User: How can a helical binder hold a surface where loops crowded with carboxylates lie beside a more hydrophobic stretch? The target is serine/threonine-protein kinase B from Cyanophyceae, possibly just one domain, and the minibinder has 82 residues.

Target: MLITVFSCFHPAIARAVTTTSAAAPKTAVVEPVSPPSAADNLQKLRETNACVGCDFNGISLKDLNLSSANLEGANLSQADLERTNLQGANLKGTDLREADLGKTLLAGADLSGANLLGADLEKANLQGANLTNANLQKADLEKANLTHARLDGANLQDADGEGMIGVDPNQFNS

Starting binder: QKPPTEEERDGVKEEKNAFAAKAREEVAEVRAAIAAAPPEQREELRQVLAELEAEIAGVRQEFTNIKRRFMELAKAHRAAQQ

Here is the predicted structure of the unmutated complex.
Amino acid sequence: MLITVFSCFHPAIARAVTTTSAAAPKTAVVEPVSPPSAADNLQKLRETNACVGCDFNGISLKDLNLSSANLEGANLSQADLERTNLQGANLKGTDLREADLGKTLLAGADLSGANLLGADLEKANLQGANLTNANLQKADLEKANLTHARLDGANLQDADGEGMIGVDPNQFNS
Amino acid sequence: QKPPTEEERDGVKEEKNAFAAKAREEVAEVRAAIAAAPPEQREELRQVLAELEAEIAGVRQEFTNIKRRFMELAKAHRAAQQ
């Protein structure tokens, strides 16, 4: 099953490599400076505990201590944040679509307006988190702790809340 | 019906995460090629990027389908225990 998933990349990779070789990387056309690399963003985050609006798509931040980090507006879609400490972090307006947030410490974090569509929050600690206007459609909140979380305007359509703490299960539309 | 084991769920998560990391690297490589290319070659390379992004989206959908199936199996198992 999963072998088929990886085989889909090889034709596109081979085609991209072939085209770039023919294009010669020393062509004189000057483009704007390339966006910061994943390594650049990680370095900034490590040095300053902040990376506002930064692109972390698909990056592993697993098992890190990012408590009180400022990640407002960052792109964390598809990121691996499993078991990461984000207590008190500013995640306002972040893109967390399909991110792995299993067992993540998010107590007191600001997730207002965040896009958590399809995110995995299984066993996450969201005590006192601000989830106002967050998109939690299709999210996995199984056994998550939402005690004192603010959910005003949050969209929980099709979310899985089995075993969830601190929220009335009847608030789910599934 | 047997629900997915914790190991099976973790394995799918690990493959999704590895795929996401590889997808980011591949897209960055093609974008760098576009930036380095002479103007007359850029449209062809943008078409390659669009095809790559479409393939990535398809694989993401497969992981989403697997996750949903796992959630449905777990739900069915819990219902059978009542």

Reply: Covering charged groups strips away their water, so new interactions must repay that cost. Each step compares a binder variant with the running best. All structures and binding effects here are computed, not measured.

User: Identify the impact of N17K on binding strength.

Reply: Predicted binding is essentially unaffected, so the start remains the running best. In binder helix 1, N17 hydrogen-bonds to target D80. Lysine instead forms salt bridges with target E82 and D100. The pose shifts, making some other bridges and breaking others, and these changes may cancel.

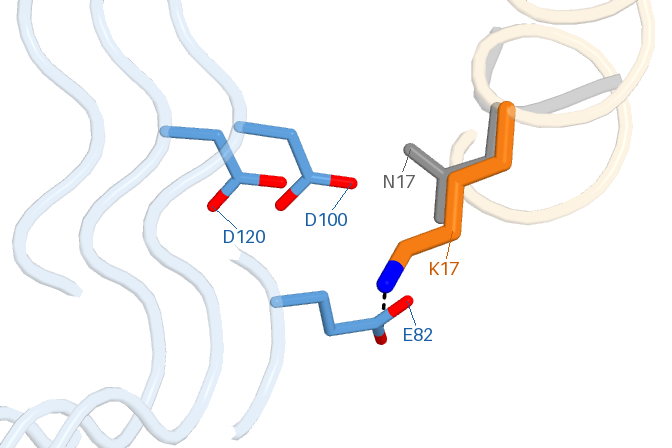
N17K beside target E82, D100 and D120, with the old binder overlaid on the new pose, the old side chain gray, the new orange and target residues blue. The close-ups each come from a single predicted structure, whose polar contacts are dashed; some don't hold up in repeat predictions, and the text doesn't count them.

User: Is N17D an upgrade?

Reply: No, a predicted downgrade. N17 has its bond to target D80, whereas the aspartate variant cannot be placed reliably. A negative charge probably repels the nearby carboxylates, which tolerate an amide or a lysine.

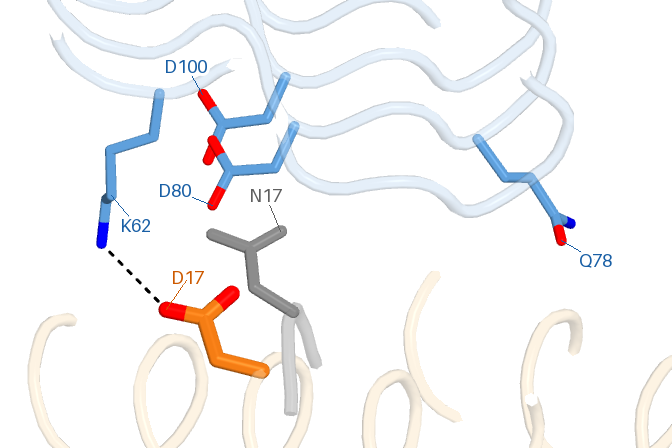
N17D with target K62, Q78, D80 and D100.

User: What verdict would you give K16G+A20F?

Reply: Strongly unfavourable; modelled binding drops sharply. In helix 1, K16 hydrogen-bonds to the backbone of target E98, and A20 grazes target G58 and Q78. The variant has no dependable pose. Glycine removes the bonding side chain and may loosen the helix, while phenylalanine may crowd the interface; their effects cannot be separated.

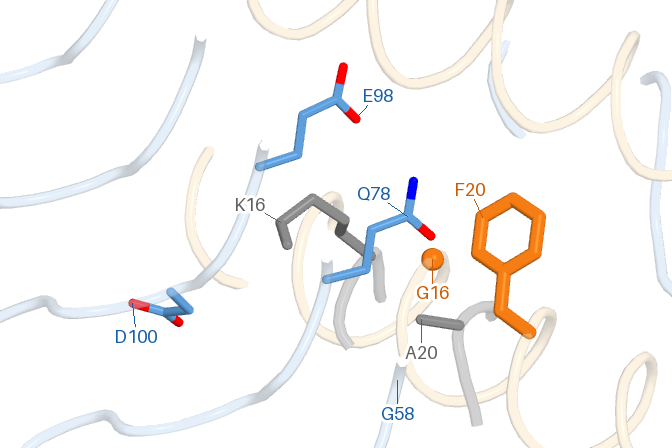
K16G+A20F with target G58, Q78, E98 and D100.

User: How does K13R+K16Q affect binding strength?

Reply: Predicted strength decreases. Binder K13, in helix 1, pairs with target D120 and E122, and K16 bonds to the target backbone. With both replaced, the docking is uncertain. Arginine's different shape or the charge lost with glutamine could be responsible.

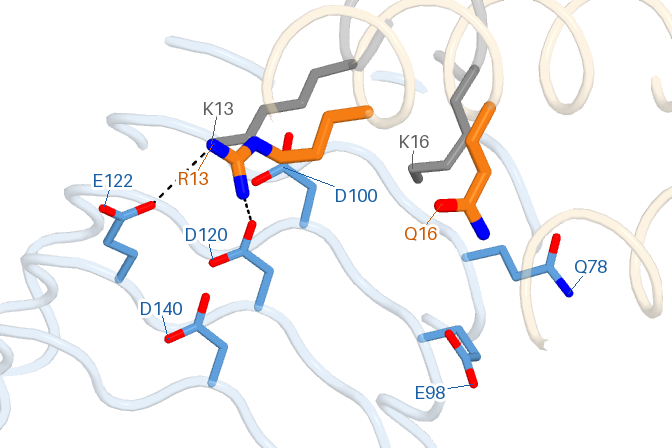
K13R+K16Q with target Q78, E98, D120 and E122.

User: Is R9N an upgrade?

Reply: No, it is computed to be a downgrade. R9 reaches from helix 1 to form salt bridges with target E122, D140 and E142. The variant's placement is unresolved, plausibly because a short, neutral asparagine cannot hold that acidic cluster.

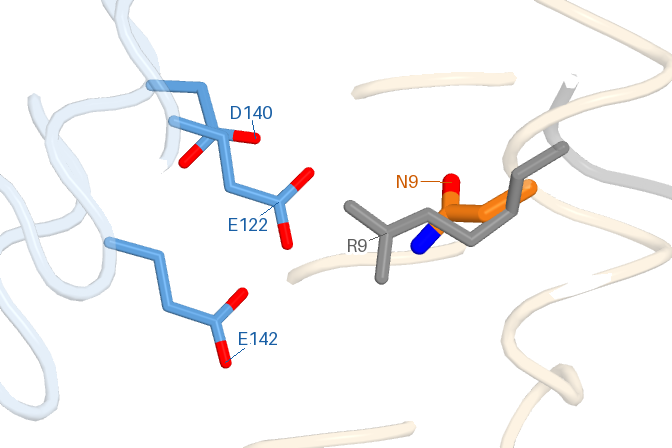
R9N with target E122, D140 and E142.

User: What is your verdict on E6A?

Reply: Unfavourable; expected binding goes down. E6, early in helix 1, has no consistent target partner in the running best, yet the alanine variant lacks a reliable pose. These contacts do not explain the loss.

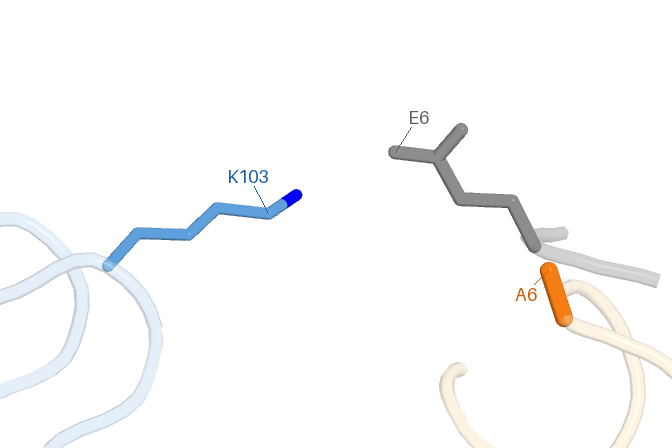
E6A with target K103.

User: Identify the impact of K67R.

Reply: Modelled strength is about the same, so K67 stays. This helix 2 lysine hydrogen-bonds to the backbone of target G118. Arginine keeps that bond and adds one to the backbone of target K138, but the pose shifts and binder R9 loses target E142, perhaps offsetting the addition.

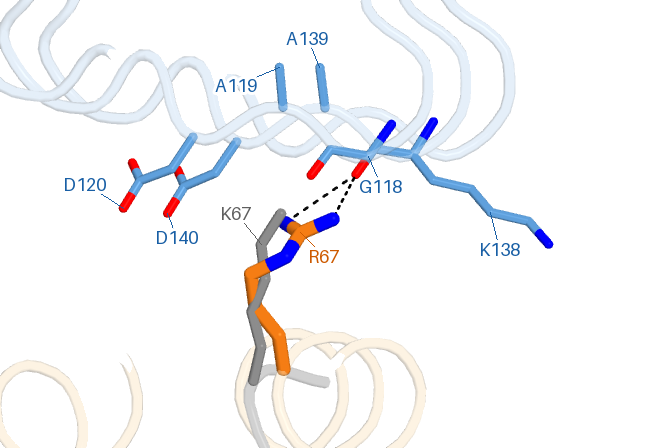
K67R with target G118, D120, K138 and D140.

User: Is R78H an upgrade?

Reply: No, a large predicted downgrade. Near the end of helix 2, R78 lies against target E162 and forms a salt bridge with it. No clear pose emerges with histidine, which is shorter and mostly uncharged and probably cannot sustain the pairing.

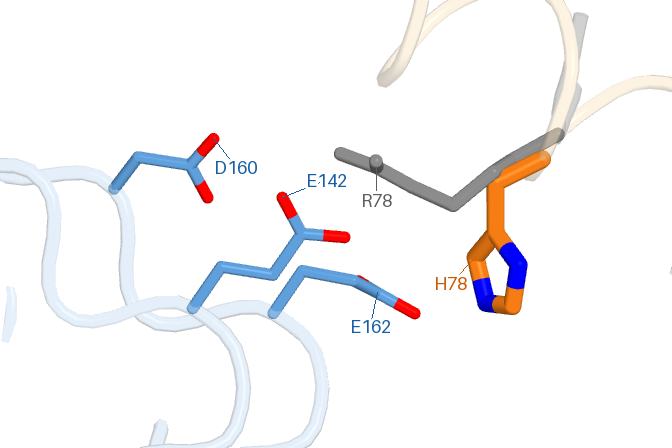
R78H overlaid on the earlier design's pose, with target E142, D160 and E162.

User: What verdict does K13D get?

Reply: Very unfavourable; computed binding falls steeply. The lysine bridging target D120 and E122 becomes an acid itself, and the docking turns uncertain. Repulsion likely replaces attraction.

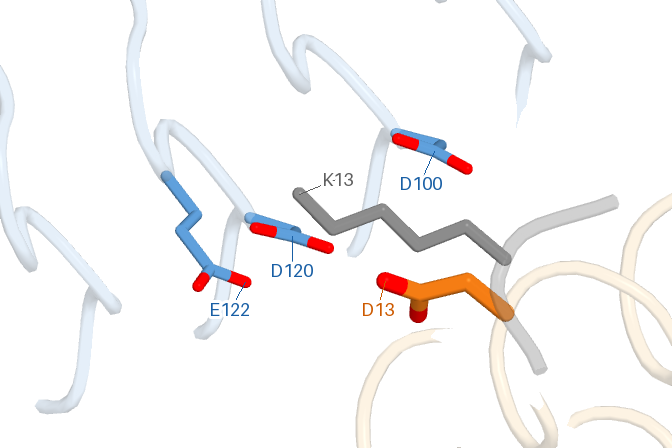
K13D with target D100, D120 and E122.

User: What does A20N do to binding strength?

Reply: Predicted strength increases greatly, making this the running best. Where alanine only brushes target G58 and Q78, asparagine rests against G58 and hydrogen-bonds to the Q78 backbone. The pose adjusts: binder K16 gains a bond to target Q78, while binder L45 and V48 meet target A16 and A12, respectively. A compact amide seems to fill the gap while satisfying the loop's polar backbone.

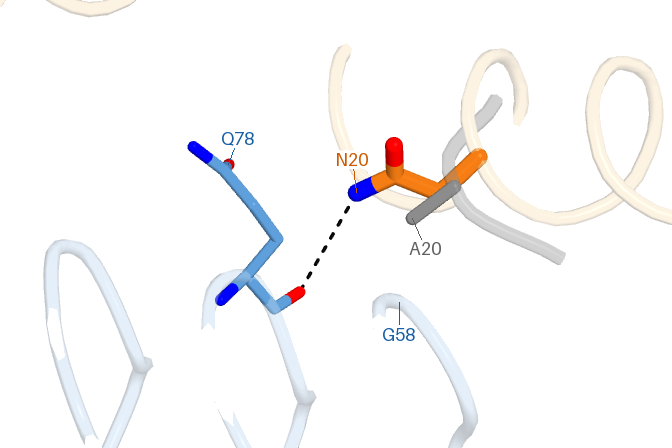
A20N with target G58 and Q78.

User: Is A36F+A74R an upgrade on that?

Reply: Yes, a predicted upgrade, and both substitutions carry forward. Neither alanine has a lasting target contact in the A20N design. In helix 1, F36 merely skims target P25, whereas R74 in helix 2 forms salt bridges with target D140, E142 and D160. Arginine's broad cationic tip suits such a cluster, though neither substitution is tested alone.

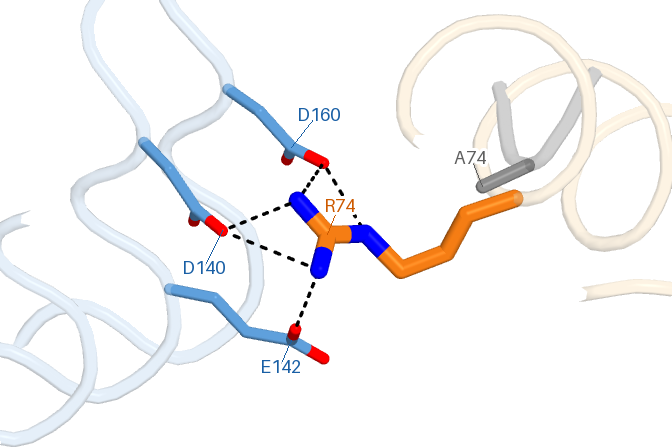
A74R with target D140, E142 and D160.

User: How would you judge V59I+T64N?

Reply: Unfavourable; modelled binding goes down. In helix 2, V59 lightly touches target F6, while isoleucine finds no steady partner. T64 hydrogen-bonds to target E98; asparagine stays against it without that bond. Binder R68 and R9 also lose bridges to target E98 and D140, respectively. These losses may outweigh binder E15's new contacts with target L2 and I3, but neither substitution can be singled out.

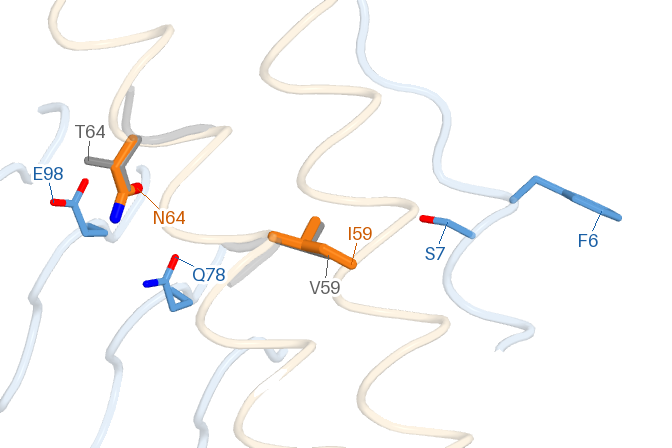
V59I+T64N with target F6, S7, Q78 and E98.

User: Identify the impact of A28D.

Reply: Computed binding strength increases, and the substitution joins the running best. A28 in helix 1 has no stable contact, but aspartate sits against target S37 and hydrogen-bonds to the backbone of target A38. Binder R24 gains contacts with target A38 and D55, although some others go, including binder R9's bridge to target D140. An acid probably works here because it faces a backbone NH that can donate a hydrogen bond.

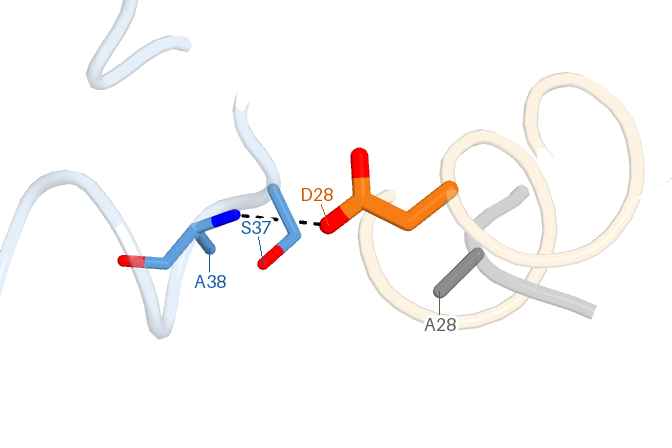
A28D with target S37 and A38.

User: Is A35G an upgrade?

Reply: No, more of a sidegrade in the predictions, so A35 stays. This helix 1 alanine leans on target S34, while glycine only grazes target P32 and S34. The methyl contact appears to contribute little.

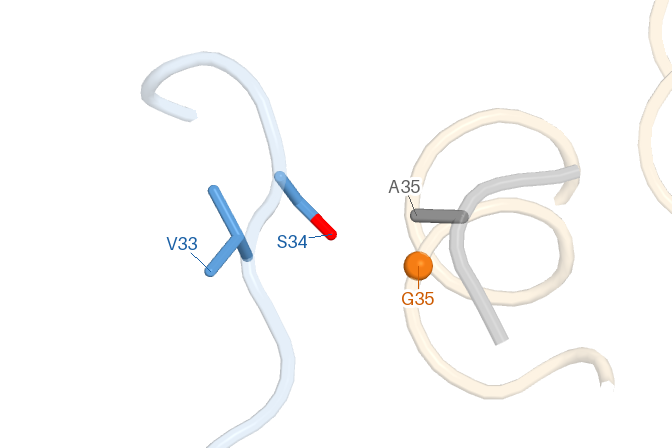
A35G with target V33 and S34.

User: What verdict would you give F19M?

Reply: Neutral; expected binding is flat, and F19 stays. Its ring, on helix 1, makes glancing contact with target V5 and C8. Methionine has no persistent partner, while binder R9 regains target D140. The ring seems to carry little of the interface.

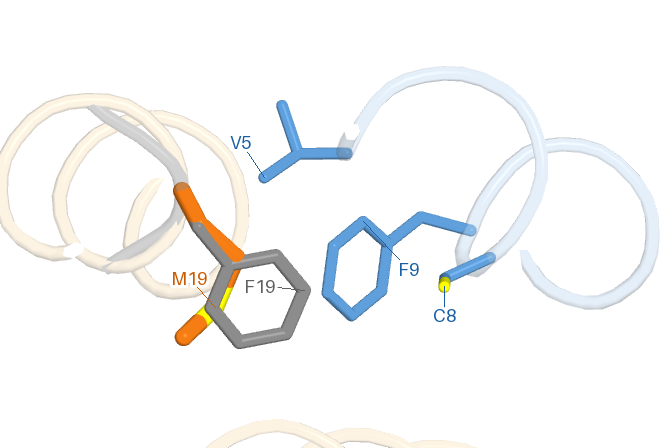
F19M with target V5, C8 and F9.

User: How does E55W+M71Q change binding strength?

Reply: Predicted strength is about unchanged, and neither is kept. In helix 2, E55 just reaches target H10, whereas tryptophan lies across target C8, F9 and H10. M71 rests on target D160, but glutamine only brushes target K138 and D140. Binder R74 loses its bridge to target D160, while binder E51 gains one to target R15. Gains and losses may balance, with the separate effects unknown.

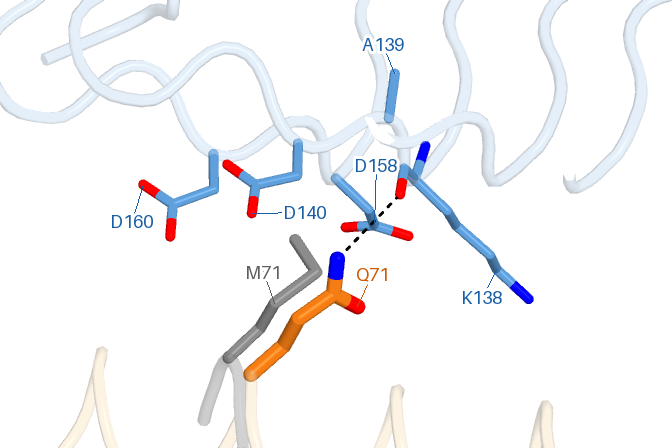
M71Q with target K138, D140 and D160.

User: Which design ranks highest overall, and what does this target want?

Reply: The design carrying A20N+A28D+A36F+A74R ranks far above the start, with a confidently predicted interface.

Its sequence: QKPPTEEERDGVKEEKNAFNAKAREEVDEVRAAIAFAPPEQREELRQVLAELEAEIAGVRQEFTNIKRRFMELRKAHRAAQQ

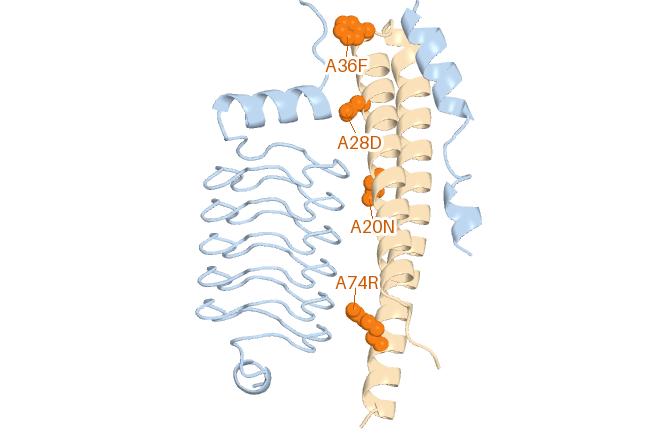
The whole final complex, with the target pale blue, the binder pale orange and side chains that differ from the start as orange spheres.

The predictions favour long, positive side chains along the acidic loops. Binder R9 pairs with target E122, K13 with target D120 and E122, and R78 with target D160 and E162. Binder R74 extends this network to target D140 and E142, though its benefit is seen only together with F36.

They also favour short polar groups that meet the target backbone: an amide at binder position 20 for target Q78, and an aspartate at 28 for target A38. Binder K16, N17, R24 and K67 supply further hydrogen bonds. Binder E6 is worth keeping, and in this design it pairs with target K123.

Binder L45, V48 and F63 provide hydrophobic contact with the target's N-terminal helices, while positions 19 and 35 tolerate the substitutions tried. The predictions argue against acids at binder positions 13 and 17, against shorter, neutral replacements for R9 or R78, and against the pairs K16G+A20F, K13R+K16Q and V59I+T64N. Extra positive charge alone is not enough, as N17K suggests; each side chain has to suit the particular target group it faces.